# Editing a nanobody against a PTS IIA subunit

The target is subunit IIA of a lactose/cellobiose phosphotransferase (PTS) transporter from Clostridia.

Target sequence: MAVENNMDDEIDQVSAEAMQIIMSAGDARVSCNDALKAIAEGNVESARELIKKAEGQIAEAHHVQTDAIQGSIGGETQAYSLLFAHAQDTLMTVYSEIHMTKQLLLIFEGYEQRIRTLEEKIAK

The site is helical. One stretch presents hydrophobic Met19, Ile22 and Met23 between Asp12 and Arg29, while another runs from Ala79, Tyr80 and Leu83 to the polar His86, Asp89 and Thr90.

The binder is a 116-residue nanobody, the first running best.

Starting sequence: QVQLQESGGGLVQAGGSLRLSCVASGRIDDNYLLVWFRQAPGKERKFVAAILPGATLYAESVKGRFTISRDNAKNTVHLQMNSLKPEDTAVYYCHSSDLSTYNQYWGKGTQVTVSS

The predicted pose of the binder on its target:
């Protein structure tokens, strides 16, 4: 029967928040990867919807990350620093991937328009 | 690409024990965060236990009763669950996160039912 103290409660809360950040960012990454698949298939409207979904999911992960920072004031151990750093790195990595996917959609649309114009000229 | 497969779930009486296993199809080693989550009916998925470099972490509700461990040679992570309570009834999910690439992988879950 363990006696809990403030350090144990803080550790559990930081761990749970870090895991939630990792999980929510992971969901966003799945949606982002699905958007990339839609781009590869030429399905621009589906890609737009999936990018919007990924943006919403990453905003949720970011919101949790803000709360974790506010709740982690005080002593930290090396293990929790590593866990929180990994959660932050996961969040920032997925955020960057979403931004890059938006740019890839713009590039794809530009080439699609050029290809469509060429196809119309050839059909004549 | 890593696929995770859980096993070892089942029906057990309160006070009993179960050992869950999660086998990975690819290499998992010290560069992975390994986690067990659980989801009770109608509830959100919650953290149970984790292994990361230099540490193990447990939810307060399972400390002293559950032990997470890994066998890198077999690409397997285990959850030894002792002194089981009806509140431990849930689907248990294995999760891994690559600490370098941040790729995440989930198993399909294994049911644990603890009868009173």
């Amino acid at each position: 029967m363990a006696v809990e103290n403030n350090m144990d409660d803080e550790i559990d809360q930081v761990s749970a928040e870090a895991m939630q950040i990792i999980m929510s960012a992971g969901d966003a990454r799945v949606s982002c990867n699905d958007a990339l698949k839609a781009i590869a298939e030429g399905n621009v409207e589906s890609a737009r919807e999936l990018i919007k979904k990924a943006e919403g999911q990453i905003a949720e992960a970011h919101h949790v990350q803000t709360d974790a920072i506010q709740g982690s004031i005080g002593g930290e151990t090396q293990a929790y620093s590593l866990l929180f750093a990994h959660a932050q790195d996961t969040l920032m990595t997925v955020y960057s991937e979403i931004h890059m996917t938006k740019q890839l959609l713009l590039i794809f649309e530009g080439y699609e328009q050029r290809i469509r114009t060429l196809e119309e000229k050839i059909a004549k | 690409q890593v696929q995770l497969q859980e096993s070892g779930g089942g029906l057990v009486q309160a006070g009993g024990s179960l050992r869950l296993s999660c086998v990975a199809s690819g290499r998992i080693d010290d560069n992975y965060l390994l986690v067990w989550f659980r989801q009770a009916p109608g509830k959100e998925r919650k953290f149970v236990a984790a292994i990361l470099p230099g540490a193990t972490l447990y939810a307060e509700s399972v400390k002293g009763r559950f032990t997470i461990s890994r066998d890198n040679a077999k690409n397997t992570v285990h959850l030894q669950m002792n002194s089981l309570k009806p509140e431990d009834t849930a689907v248990y999910y294995c999760h891994s996160s690559d600490l370098s690439t941040y790729n995440q992988y989930w198993g399909k879950g294994t049911q644990v039912t603890v009868s009173s």

Numbering is sequential along each chain, not by an antibody scheme, and all edits are to the binder. Nothing here is measured: the structures are predictions, and each effect on binding is a computational judgment of the modelled interface.

## 1. Candidate P53R

P53R, in CDR2, leaves predicted affinity about the same, so the running best stays. Proline and arginine both pack against target Leu82, suggesting that arginine's aliphatic stem can substitute for the ring.

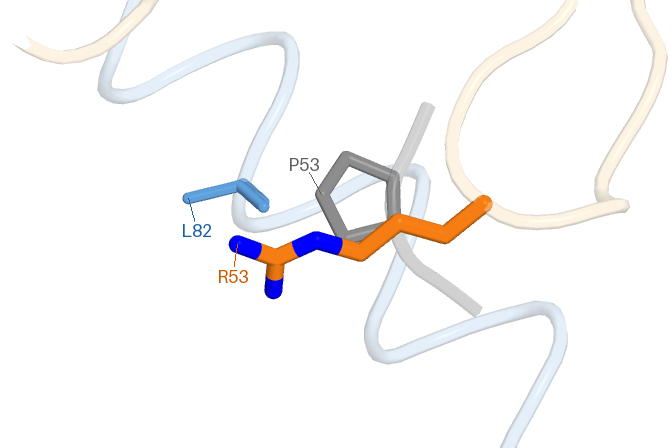
P53R beside target Leu82, with the old side chain gray, the new one orange and target residues blue. Dashes in these pictures mark polar contacts in a single prediction; the description keeps to bonds found in a majority of the models.

## 2. Candidate Y102D

Y102D, in CDR3, scores level with the running best and is not kept. Tyrosine lies against target His86, Asp89, Thr90 and Thr93, hydrogen-bonds to Asp89 and makes a backbone hydrogen bond to Arg29. Aspartate retains only the His86 and Thr90 packing but hydrogen-bonds to Thr93. New framework backbone bonds to target Gln20 may offset the losses.

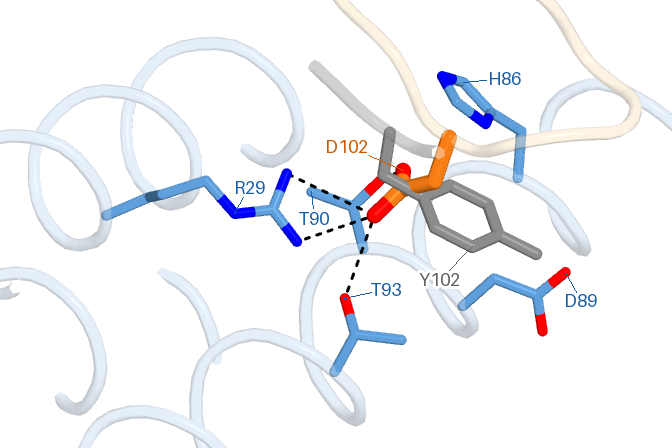
Y102D with target Arg29, His86, Asp89, Thr90 and Thr93.

## 3. Candidate A50P and T101I

A50P in CDR2 with T101I in CDR3 ranks far lower and is dropped. Binder Ala50 grazes target Met19, and binder Thr101 makes a backbone hydrogen bond to target Arg29. The edited complex cannot be modelled confidently. Proline might distort its strand, but either edit could be responsible.

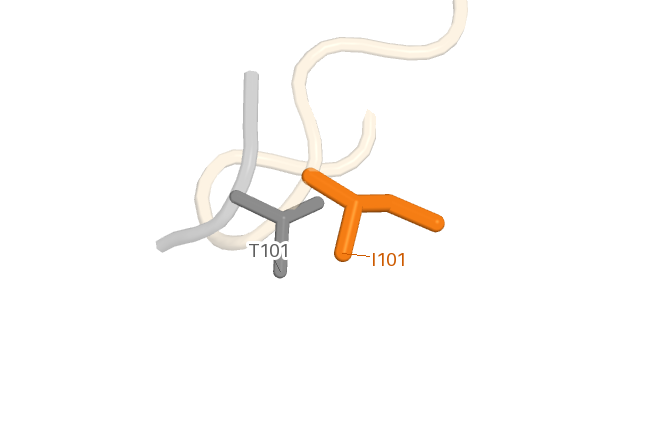
T101I, with no target residue near enough to draw.

## 4. Candidate Y58E

With Y58E in CDR2, predicted affinity hardly moves, and the edit is set aside. Both side chains only brush target Asp12, which may be why the added negative charge is tolerated.

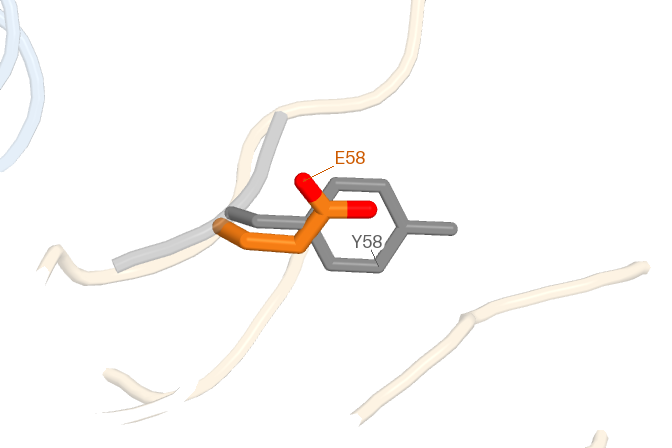
Y58E, with no target residue within drawing range.

## 5. Candidate S97R and Y102W

Combining S97R and Y102W in CDR3 is computed to be strongly unfavorable, so neither is kept. Binder Ser97 hydrogen-bonds to target His86, which binder Tyr102 also packs against. Two larger residues might crowd this spot, but the predicted placement is too uncertain to tell.

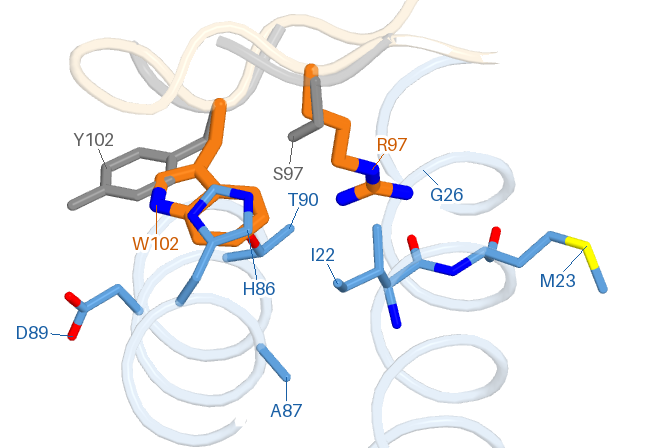
S97R and Y102W laid onto the earlier design's pose, with target Ile22, His86, Asp89 and Thr90 among the residues drawn.

## 6. Candidate L57F

L57F, in CDR2, increases predicted affinity and becomes the running best. Leucine packs only against target Tyr80, whereas phenylalanine also reaches Ser15, Ala79 and Leu83. The broad ring appears to cover a largely nonpolar patch between helices more fully. Binder Glu60 also no longer sits close to the like charge of target Asp12.

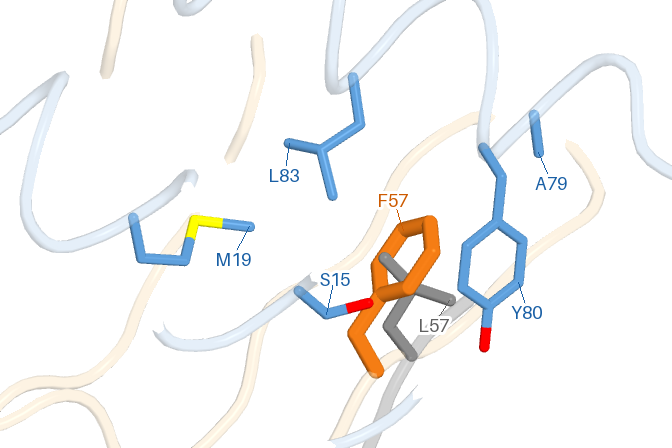
L57F with target Ser15, Met19, Ala79, Tyr80 and Leu83.

## 7. Candidate Q104Y

Predicted affinity decreases sharply with Q104Y in CDR3, and glutamine stays. It rests on target Ile22 and hydrogen-bonds to that residue's backbone. The tyrosine variant yields no reliable docking, plausibly because a rigid ring cannot reproduce the flexible amide's bond.

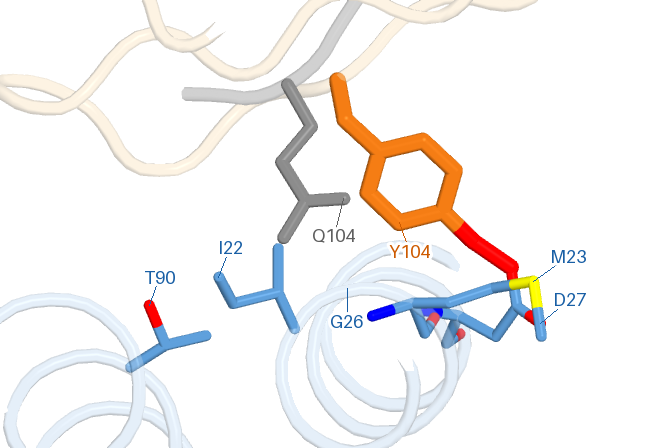
Q104Y with target Ile22, Met23, Gly26, Asp27 and Thr90.

## 8. Candidate S97V and Q104L

The CDR3 pair S97V and Q104L scores far below the running best and is discarded. Neither nonpolar side chain can make the original hydrogen bonds, from binder Ser97 to target His86 and from binder Gln104 to the target Ile22 backbone. That is a plausible cause, though the complex is too uncertain to inspect and the effects cannot be separated.

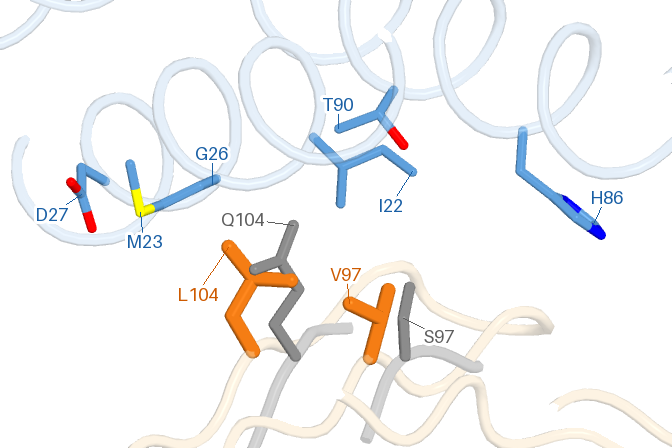
S97V and Q104L with target residues including Ile22, Met23 and His86.

## 9. Candidate L52S and Y58V

L52S and Y58V, both in CDR2, are together expected to hurt binding and are not kept. Binder Leu52 packs against target Leu82 and Leu83, while the small, polar serine makes no lasting contact. Position 58 still only skims target Asp12, and binder Glu60 again approaches that like charge. Lost hydrophobic packing is a likely contributor, though neither edit is isolated.

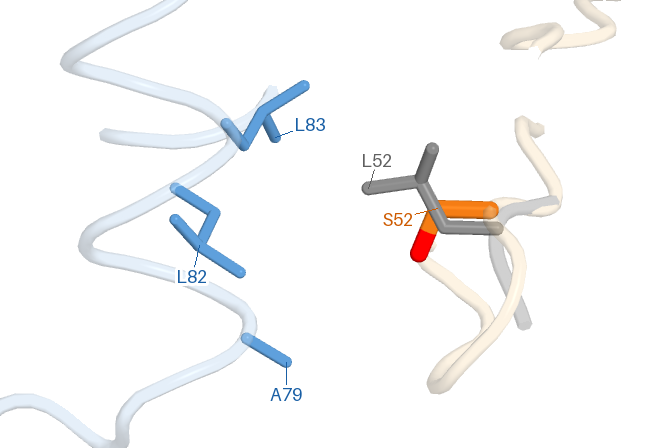
L52S with target Ala79, Leu82 and Leu83.

## 10. Candidate A50V and S97D

A50V in CDR2 plus S97D in CDR3 ranks higher, and both join L57F in the running best. Valine keeps alanine's contact with target Met19, and aspartate keeps serine's packing and hydrogen bond to target His86. Elsewhere, binder Phe47 and Tyr58 gain backbone hydrogen bonds to target Gln20 and Asp12 respectively, and binder Phe57 reaches target Ile11, though binder Leu52 leaves target Leu82. The interface may be seated better, but neither edit can be credited alone.

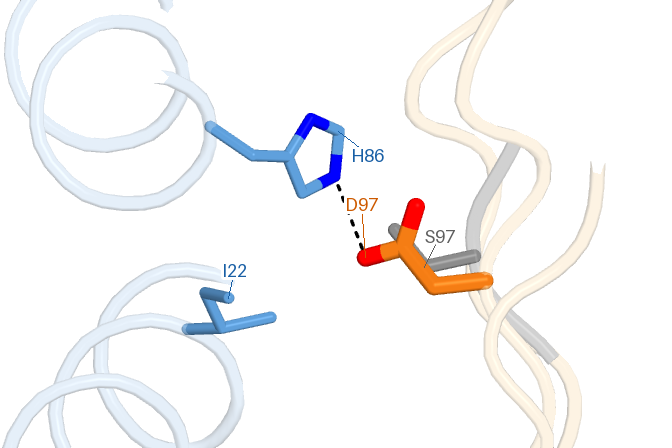
S97D with target Ile22 and His86.

## 11. Candidate F57L and D97L

F57L in CDR2 with D97L in CDR3 causes a large decrease in predicted affinity, so the running best stands. Leu57 keeps target Ala79 and Leu83 but gives up the ring's contacts with Ile11, Ser15, Glu76 and Tyr80. Leu97 trades the hydrogen bond to target His86 for packing on Ile22. Candidate 6 suggests that losing the ring explains part of the drop, and the lost polar contact may add to it.

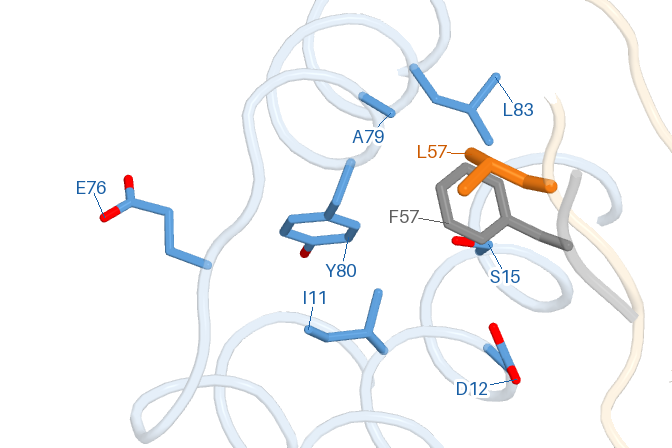
F57L with target residues including Ile11, Ser15, Ala79, Tyr80 and Leu83.

## 12. Candidate H95D

H95D, at the base of CDR3, ranks far lower and is dropped. Histidine only just reaches target Met19, and aspartate has no stable contact, which hardly explains so large an effect. However, binder Gln104 and Trp106 lose their packing on target Ile22 and Met23, and binder Phe47 loses its bond to target Gln20. The histidine may support its neighbors in a way that a short, charged residue cannot.

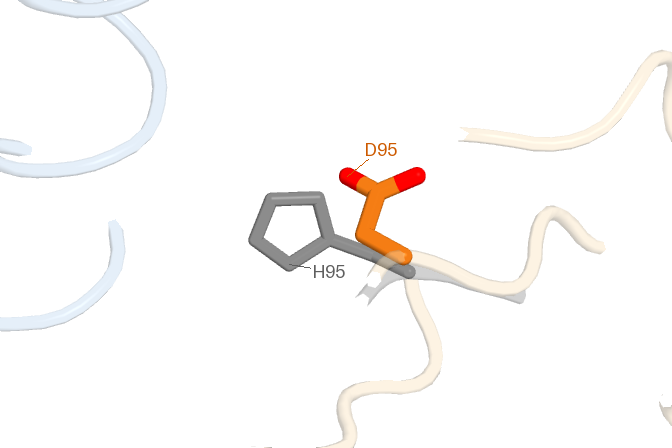
H95D, with no target residue close enough to show.

## 13. Candidate F57T

The CDR2 edit F57T scores below the running best, and phenylalanine stays. Threonine touches target Asp12 and Ser15 but loses Ile11, Glu76, Ala79, Tyr80 and Leu83. Like leucine, it seems too small to span the patch.

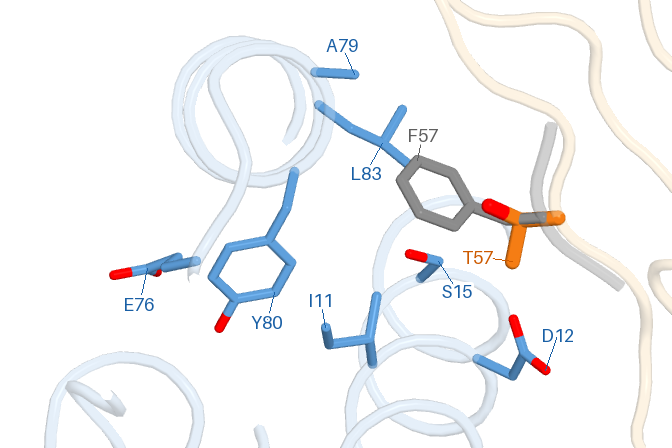
F57T with target residues including Asp12, Ser15, Ala79, Tyr80 and Leu83.

## 14. Candidate Y102F

Y102F, in CDR3, makes little difference to predicted affinity and is not adopted. Removing the hydroxyl removes the hydrogen bond to target Asp89, yet the ring still packs on His86 and Asp89 and exchanges Thr90 for Thr93. The hydroxyl appears dispensable.

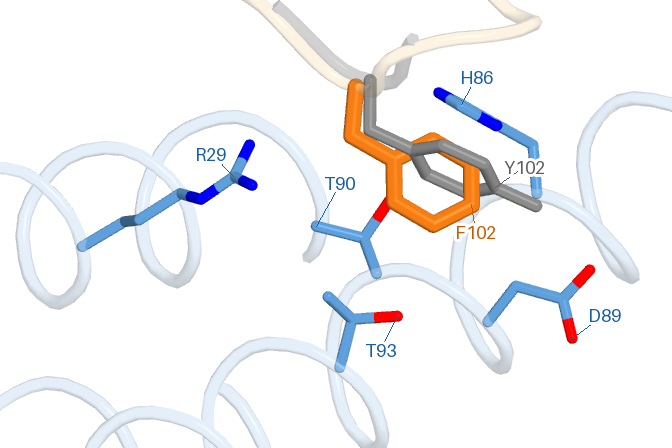
Y102F with target Arg29, His86, Asp89, Thr90 and Thr93.

## 15. Candidate Y102L

Y102L, in CDR3, ranks about even with the running best, which is retained. Leucine loses tyrosine's contacts with target Asp89 and Thr90, but packs on His86 and Thr93 and preserves the backbone bond to Arg29. As with aspartate, the ring itself seems unnecessary.

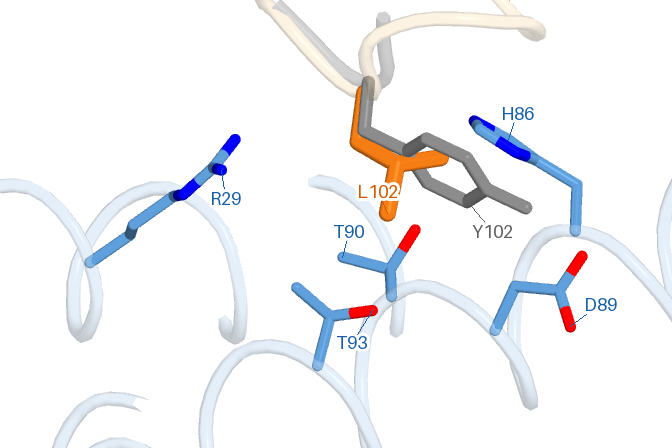
Y102L with target Arg29, His86, Asp89, Thr90 and Thr93.

## 16. Candidate V35K

V35K, in CDR1, is expected to hurt binding severely and is not kept. Valine belongs to the hydrophobic cluster around target Met19. With lysine, no dependable complex is predicted, probably because a long, charged side chain fits poorly in that nonpolar setting.

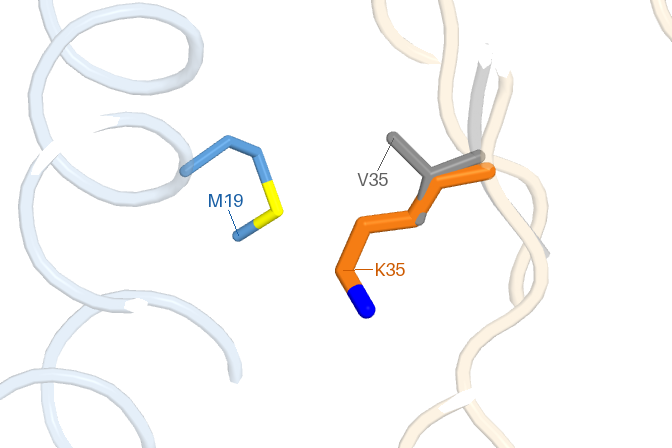
V35K beside target Met19.

## The resulting design

The overall best is candidate 10, carrying A50V, L57F and S97D. It ranks far higher than the starting design, and its interface is predicted with moderate confidence.

Final sequence: QVQLQESGGGLVQAGGSLRLSCVASGRIDDNYLLVWFRQAPGKERKFVAVILPGATFYAESVKGRFTISRDNAKNTVHLQMNSLKPEDTAVYYCHSDDLSTYNQYWGKGTQVTVSS

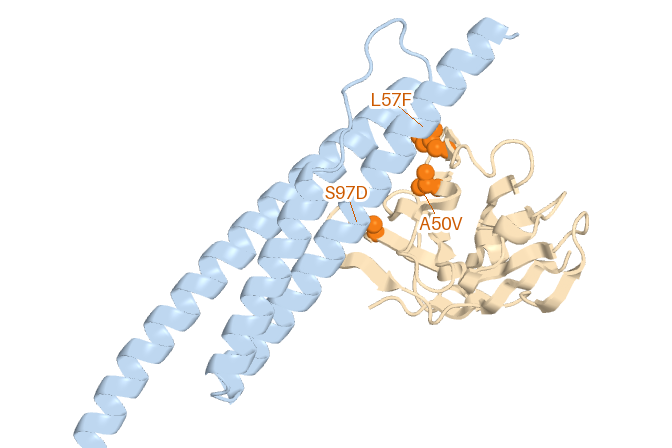
The whole final complex, with the target pale blue, the binder pale orange and side chains that differ from the start as orange spheres.

## What this target wants from a binder

The predictions favor a hydrophobic face around target Met19 and Met23, supplied by binder Leu33, Val35, Phe37, Phe47, Val50 and Trp106. They also favor a broad aromatic ring at binder position 57, reaching from target Ile11 and Ser15 to Tyr80 and Leu83, and probably a nonpolar residue at 52.

Polar contacts border this core. The favored designs have a small hydrogen-bonding residue, serine or aspartate, at binder position 97 facing target His86, and glutamine at 104 for the target Ile22 backbone. In the final model, binder Lys63 and Arg45 also form salt bridges with target Asp12 and Asp27 respectively. Binder positions 53, 58 and 102 tolerate the single edits tried, without predicted gain.

The predictions argue against lysine at binder position 35, aspartate at 95, tyrosine at 104 and smaller residues at 57. Bulky or nonpolar replacements at 97 and proline at 50 also look risky, though each is seen only alongside another edit.